The binder covered a mostly helical surface of a bacterial HD domain-containing protein, where basic side chains lie beside nonpolar and aromatic ones, and reached the neighbouring loops and the end of the target chain. It was a 69-residue minibinder that presented two helices to this surface. All structures and binding effects described here were computed, and none was measured.

Target sequence: MNKELINYIENSIIPKYSEFDKGHGIDHVRSVIDESLKLAVNCNVNLDYAYVIAAYHDLGLCEGRELHHIVSGKILEADKHLQQWFSGDAIKLMKEAVEDHRASAKNSPRSIYGKIIAEADRDIIPLKIIRRTIQYSIANSPSNDKEHHWANLLNHMAEKYAEGGYMKLWFENSKNAERLRELRKIISDKAQLRDIFEEFYDNENC

Starting binder sequence: MDFSEEELEEIEEALEKGVKDRKKFIKFLKKNPNEKSPQWFKDMKKAKKTLRILKYLLRRVQKELFKRM

The predicted pose of the binder on its target:
């Protein structure tokens, strides 16, 4: 990777994240950079692009959370320092990837770089997913019995997260792919899943 | 108003503490039956209303956190 580019990013861009909340601070952006570069190495793509995209992806939080991906893209496009190292076409490509980092199954990223940043920025946490699913079921149907909520958990896990479910990842070797495989092992072990359900369900009814 | 996931999690924690606090206070009031003055009934009514509102708000925050997964 270009050393002058790295020096600019590390000294002028990364420090801007110190002003954001803990979940989007310097530790977060470094984690996303590390995962992005790991994925990019396996894809035979431009590592400088993947690095810049990751470094800029959340800068738009300075103007609020809702459209931060769009604002982040504008910040990247407007930064004339990047023109020392990148063509106008490259800057447009990186801007689009930053804009796409909030992608879902319905709105696939426009490029491989968009897929890399979207997957690197995602956070699959198996026990958190299970806990939130139980909370949601109880909140929607507070008068239903425990077994109804167990059935709701099973149905949601099968629809979204189990093999053939609609949760979509683009890389088999990502951190989130590993986490999804961990969740799938839990889902397939009904005795283990029931133990976890009992604990979380009891906590919601205290 | 559009809260971040982290802001919603902080709100969730605050609401959980509020719910637990109001449940504890209602239990305390019930353990003092010899003090069922007019003020006791006002305190109980207000505590139950606040608990109901906090539970409602907590459910809304948790539903939003789920939808963002």
């Amino acid at each position: 990777m270009n050393k002058e580019l790295i020096n600019y990013i590390e000294n002028s861009i990364i420090p801007k994240y110190s002003e954001f909340d803990k979940g989007h601070g310097i530790d977060h952006v470094r984690s996303v950079i590390d995962e992005s570069l790991k994925l990019a190495v396996n894809c035979n793509v431009n590592l400088d692009y993947a690095y810049v995209i990751a470094a800029y992806h959340d800068l738009g939080l300075c103007e609020g959370r809702e459209l931060h991906h769009i604002v982040s893209g504008k910040i990247l496009e407007a930064d004339k320092h990047l023109q020392q190292w990148f063509s106008g076409d490259a800057i447009k490509l990186m801007k689009e990837a930053v804009e796409d980092h909030r992608a879902s199954a319905k709105n696939s990223p426009r490029s491989i770089y968009g897929k890399i940043i979207a997957e690197a920025d995602r956070d699959i946490i198996p026990l958190k997913i299970i806990r939130r699913t139980i909370q949601y079921s109880i909140a929607n149907s507070p008068s239903n019995d425990k077994e109804h909520h167990w059935a709701n958990l099973l149905n949601h896990m099968a629809e979204k997260y189990a093999e053939g479910g609609y949760m979509k990842l683009w890389f088999e070797n990502s951190k989130n792919a590993e986490r999804l495989r961990e969740l799938r092992k839990i889902i397939s072990d009904k005795a283990q899943l029931r133990d976890i359900f009992e604990e979380f369900y009891d906590n919601e009814n205290c | 108003m559009d809260f971040s996931e982290e802001e919603l999690e902080e709100i969730e924690e605050a609401l959980e503490k509020g719910v637990k606090d109001r449940k504890k206070f209602i239990k305390f009031l019930k353990k003092n039956p010899n003090e069922k003055s007019p003020q006791w009934f006002k305190d109980m009514k207000k505590a139950k209303k606040t608990l109901r509102i906090l539970k409602y708000l907590l459910r809304r925050v948790q539903k939003e956190l789920f939808k963002r997964m």

Each step introduced substitutions into the current lead, initially the starting design, and was compared with it.

The first step combined E6F and L65F. Glu6, in helix 1, hydrogen-bonded to the backbone of target Gly23 and lay near the like-charged Asp21, while Leu65, in helix 2, rested against target Arg132. Predicted affinity was lower. Phe6 touched Gly23 without the hydrogen bond, and Phe65 stayed on Arg132. The binder's Phe66 lost its contact with Arg132, and its Lys23 lost a hydrogen bond to target Cys206, suggesting that the added bulk disturbed the fit.

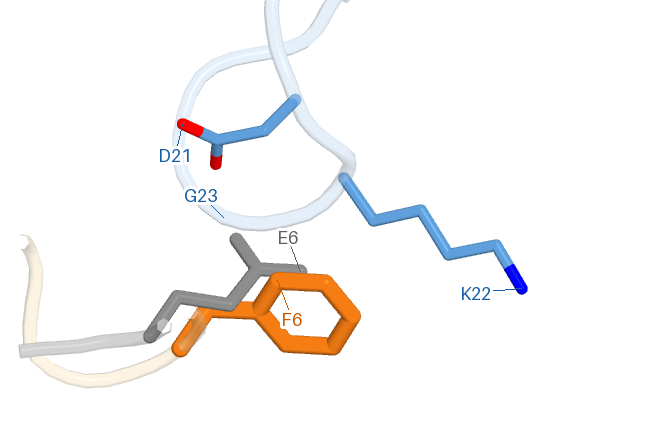
E6F near target Asp21, Lys22 and Gly23, with the old side chain in gray, the new one in orange and target residues in blue. Dashes in these pictures mark polar contacts in a single prediction; the text counts only contacts that most of the models share.

The next step paired I26L, at a helix 1 position without steady target contact, with F66R. Phe66, in helix 2, lay against target Arg132, Thr133, Tyr136 and His156. The pair was predicted to be severely damaging, and no reliable binding arrangement emerged. Replacing an aromatic ring with a positive charge beside Arg132 was the likelier cause, although I26L was not assessed separately.

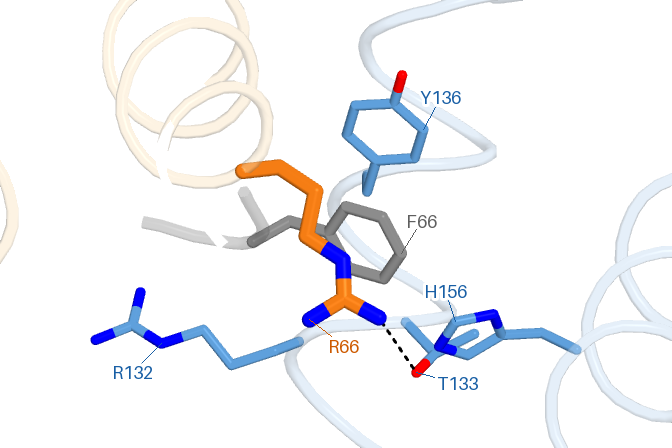
F66R with target Arg132, Thr133, Tyr136 and His156.

E6I and L65T then replaced the glutamate bonded to target Gly23 and the leucine on target Arg132. The variant came out behind in the prediction, and its placement was uncertain. Isoleucine has no side-chain hydrogen-bonding group, and threonine offers less nonpolar surface than leucine, so either could have contributed.

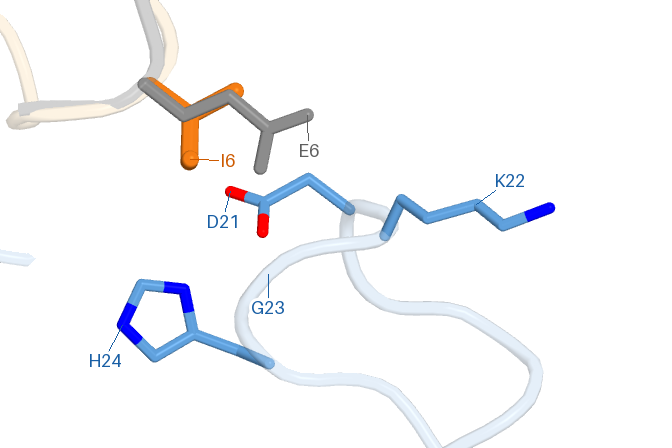
E6I, laid onto the earlier design's pose, with target Asp21, Lys22, Gly23 and His24.

E9L and E12N altered the acidic face of helix 1, where Glu9 formed salt bridges with target Lys128 and Arg132, and Glu12 with Arg132. The modelled interaction became much weaker. The binder could not be positioned with confidence, plausibly because neutral side chains no longer complemented this basic patch.

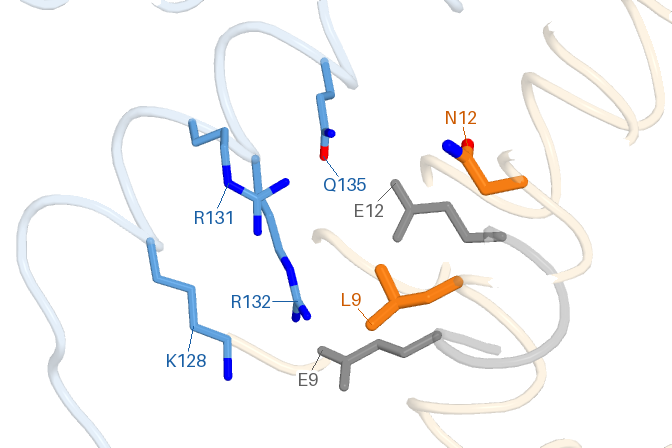
E9L and E12N with target Lys128, Arg131, Arg132 and Gln135.

E6T was next combined with K23R. In helix 1, Glu6 and Lys23 hydrogen-bonded to the backbones of target Gly23 and Cys206, respectively. Predicted affinity was essentially unchanged, and the current lead was kept. Thr6 and Arg23 each preserved the hydrogen bond and also nestled against the partner residue, so these polar side chains appeared to be adequate substitutes.

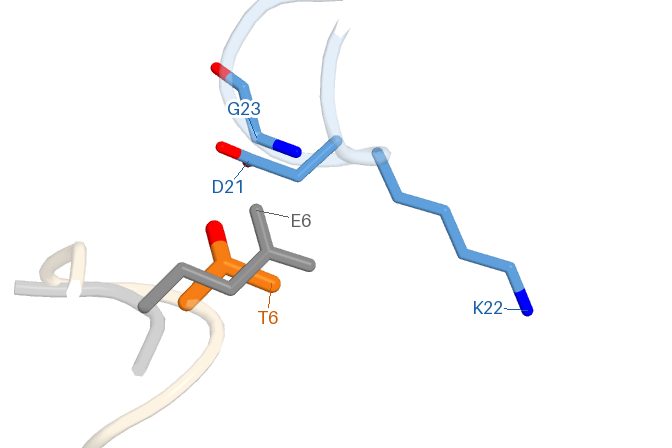
E6T beside target Asp21, Lys22 and Gly23.

The following step introduced S4W and F66L. Ser4, in the binder's opening loop, touched target Arg65, and Phe66 occupied the site around target Tyr136. This design fell far behind in the prediction and had no dependable pose. Leucine may have covered the site less fully than the flat ring, though a bulky tryptophan in the loop could also have interfered.

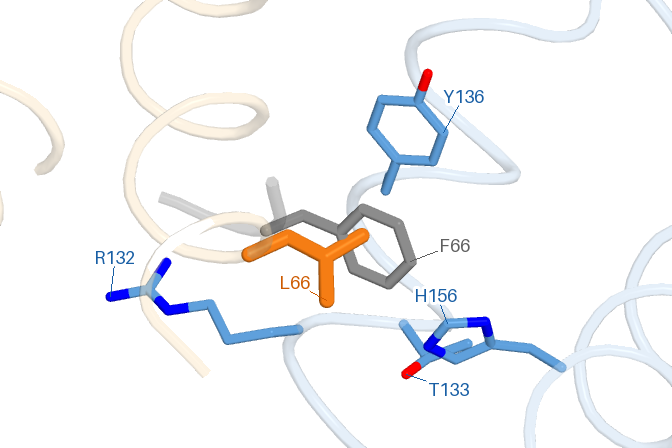
F66L with target Arg132, Thr133, Tyr136 and His156.

S4Y and M69L addressed both ends of the binder. Ser4 contacted target Arg65, while the terminal Met69 lay on target Ile129 and Arg132 and hydrogen-bonded through its backbone to Lys160. The substitutions were predicted to be tolerated, without a clear gain, and were not retained. Tyr4 reached target Asp21, His24, Leu61 and Arg65, and Leu69 kept the packing but not the hydrogen bond. Broader contact at position 4 thus brought no net benefit in this pairing.

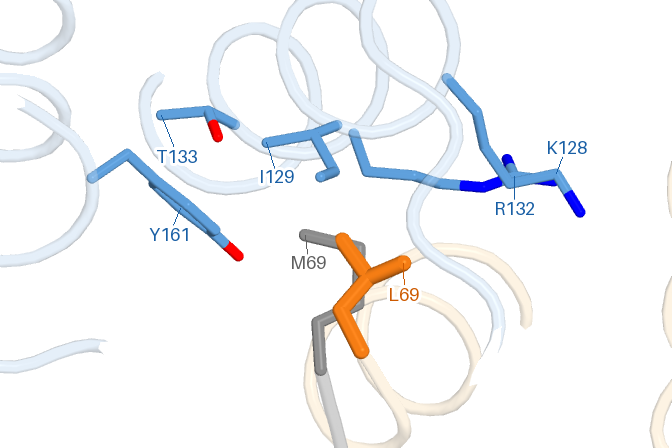
M69L with target Lys128, Ile129, Arg132, Thr133 and Tyr161.

L57I and Q62W both fell in helix 2. Leu57 made no steady contact with the target, and Gln62 leaned on target Gln135. Predicted affinity was much higher, and the variant became the current lead. Trp62 spread across target Gln135, Ile138, Ala139 and Glu204, whereas Ile57 remained out of contact. The binder's Glu12 gained a hydrogen bond to Gln135, and Met69 lost its bond to target Lys160. The large indole ring probably helped by covering nonpolar surface that glutamine had left exposed, although an indirect effect of L57I could not be excluded.

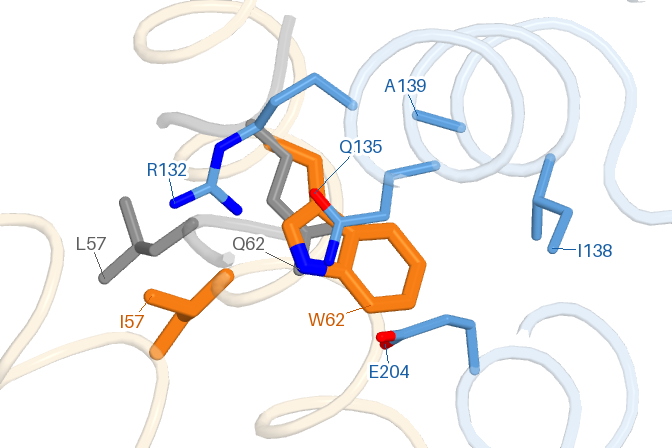
Q62W and L57I with target Arg132, Gln135, Ile138, Ala139 and Glu204.

In this background, L65F and F66V changed the leucine against target Arg132 and the adjacent phenylalanine against Arg132, Thr133, Tyr136 and His156. The modelled interaction weakened sharply, leaving no well-defined complex. Valine is short and less suited to helices, and a ring at position 65 apparently could not make up for the one removed from 66.

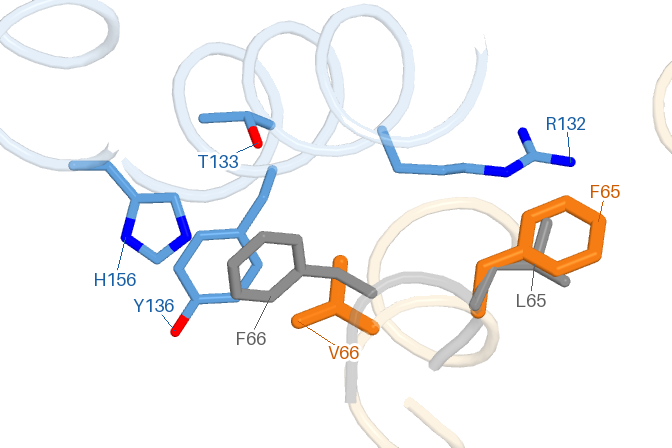
L65F and F66V with target Arg132, Thr133, Tyr136 and His156.

E5K and R59I came next. Glu5, in helix 1, formed a salt bridge with target Lys128, and Arg59, in helix 2, extended over target Ala139 and Pro142. Predicted affinity was far lower. Lys5 placed a like charge near Lys128, and the shorter Ile59 reached only Ala139, from which the binder's Trp62 also withdrew. The binder's Glu6 shifted from target Lys22 to His24, and its Asp2 gained a hydrogen bond to the backbone of target Arg65. Charge repulsion and reduced packing both offered plausible explanations.

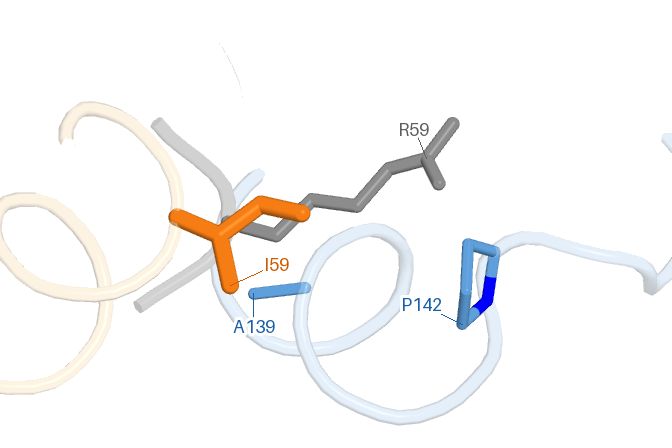
R59I with target Ala139 and Pro142.

K23L and K55R faced the target's terminal Cys206. Lys23 lay against it and hydrogen-bonded to its backbone, while Lys55, in helix 2, only grazed it. The combination was predicted to be advantageous and was carried forward as the current lead. Leu23 kept the packing, Arg55 now supplied the hydrogen bond, and the binder's Val19 also met Cys206. Nonpolar contact from one helix and a donor from the other may have suited the cysteine better, but neither substitution was isolated.

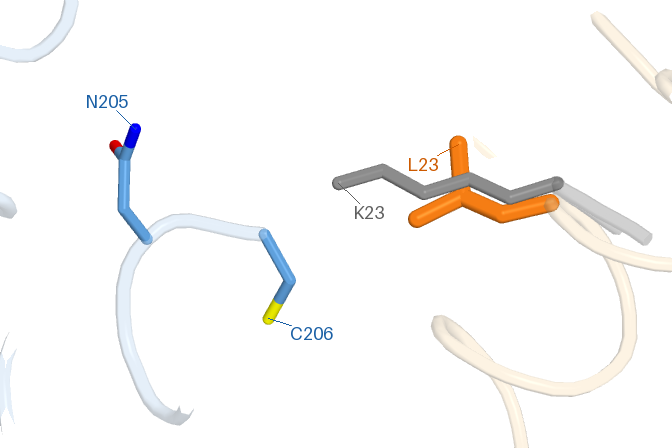
K23L beside target Asn205 and Cys206.

L58M and F66M placed methionines in helix 2, where Leu58 brushed target Cys206 and Phe66 sat in the site around target Tyr136. The variant came out behind in the prediction. Met58 was as marginal a contact as leucine, and Met66 kept all the partners of phenylalanine, so the contacts alone did not explain the decline. A flexible chain may have packed less effectively than a rigid ring.

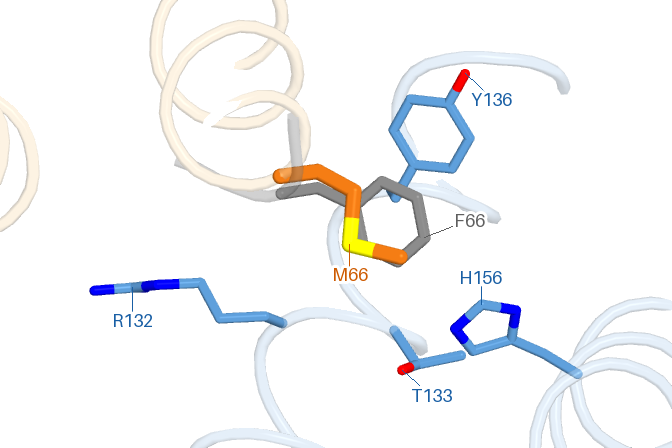
F66M with target Arg132, Thr133, Tyr136 and His156.

F3W was then paired with R55Q. The backbone of Phe3, in the opening loop, hydrogen-bonded to target Arg65, and Arg55 bonded to the backbone of target Cys206. The modelled interaction was about as strong as before, so the current lead stood. Trp3 made only slight contact with Arg65, but the binder's Asp2 gained a hydrogen bond to that residue's backbone. Gln55 maintained the bond to Cys206, suggesting that a neutral donor could serve there.

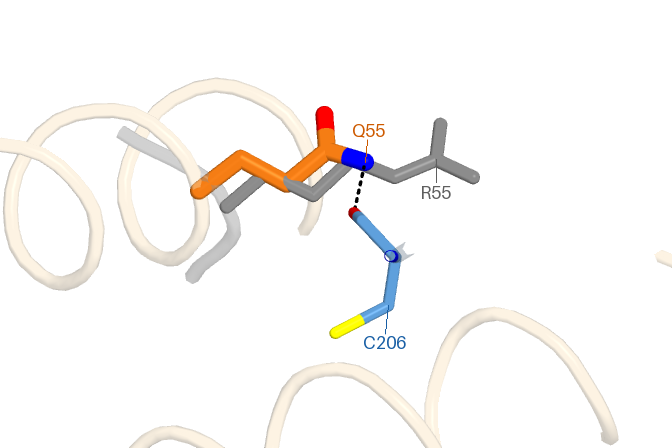
R55Q beside target Cys206.

D2E and F66L lengthened the loop aspartate that formed a salt bridge with target Arg65 and replaced the ring against target Arg132, Thr133, Tyr136 and His156. Predicted affinity dropped steeply, and the binding geometry was unresolved. Since D2E preserved the charge and F66L had fared similarly with a different partner, loss of the ring was the more probable cause.

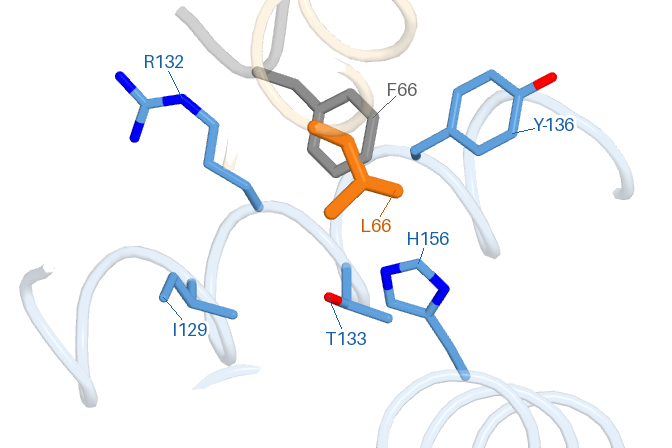
F66L with target Ile129, Arg132, Thr133, Tyr136 and His156.

R59E and W62R changed neighbouring turns of helix 2. Arg59 lay over target Ala139 and Pro142, and Trp62 over Gln135, Ile138, Ala139 and Glu204. The substitutions were predicted to be strongly damaging, and no trustworthy pose was obtained. A shorter acid and a flexible base presumably covered this largely nonpolar patch poorly.

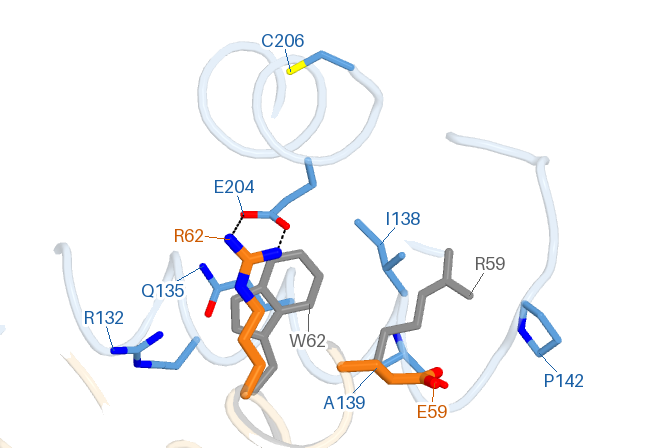
R59E and W62R with target Arg132, Gln135, Ile138, Ala139, Pro142, Glu204 and Cys206.

S4T and W62R replaced a loop serine that scarcely reached target Arg65 and the tryptophan lying across target Ile138 and Ala139. The design finished far behind in the prediction, without a reliable placement. Because S4T was a modest change at a marginal contact, the result again pointed to the loss of Trp62.

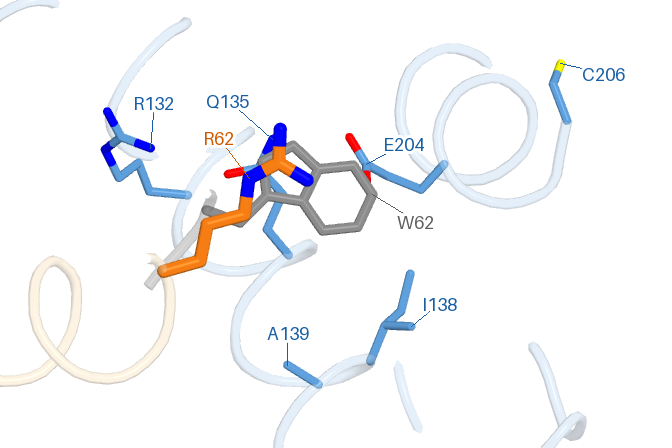
W62R with target Arg132, Gln135, Ile138, Ala139, Glu204 and Cys206.

The best design overall carried K23L, K55R, L57I and Q62W. Its predicted affinity was much higher than that of the starting design, and its interface was modelled with confidence.

Final binder sequence: MDFSEEELEEIEEALEKGVKDRLKFIKFLKKNPNEKSPQWFKDMKKAKKTLRILRYILRRVWKELFKRM

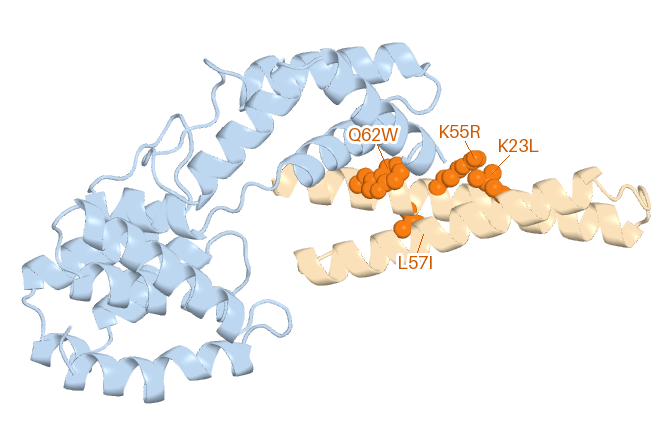
The final complex, with the target in pale blue, the binder in pale orange and side chains that differ from the start as orange spheres.

With the caveat that every substitution was assessed in a pair, the predictions favored aromatic side chains at two positions on the binder's helix 2: Trp62 over target Ile138 and Ala139, and Phe66 against target Arg132, Thr133, Tyr136 and His156. Around them, the binder's Arg59 and Lys63 laid long side chains along the surface near target Ala139, while Leu65 and Met69 packed against target Arg132. On helix 1, the predictions favored acids, with Glu5, Glu9, Glu12 and Glu16 meeting the target's basic patch of Lys128, Arg131 and Arg132. At target Cys206, they favored nonpolar contact from the binder's Val19 and Leu23 together with a hydrogen-bond donor, arginine or glutamine, at position 55.

The changes to avoid, on the same predicted evidence, were replacing either ring with a charged side chain, making position 66 aliphatic, and neutralizing or reversing the acids facing the basic patch. Variants that replaced Arg59, or changed Leu65 while making position 6 nonpolar, also fared worse, and extra bulk in the opening loop offered no predicted gain.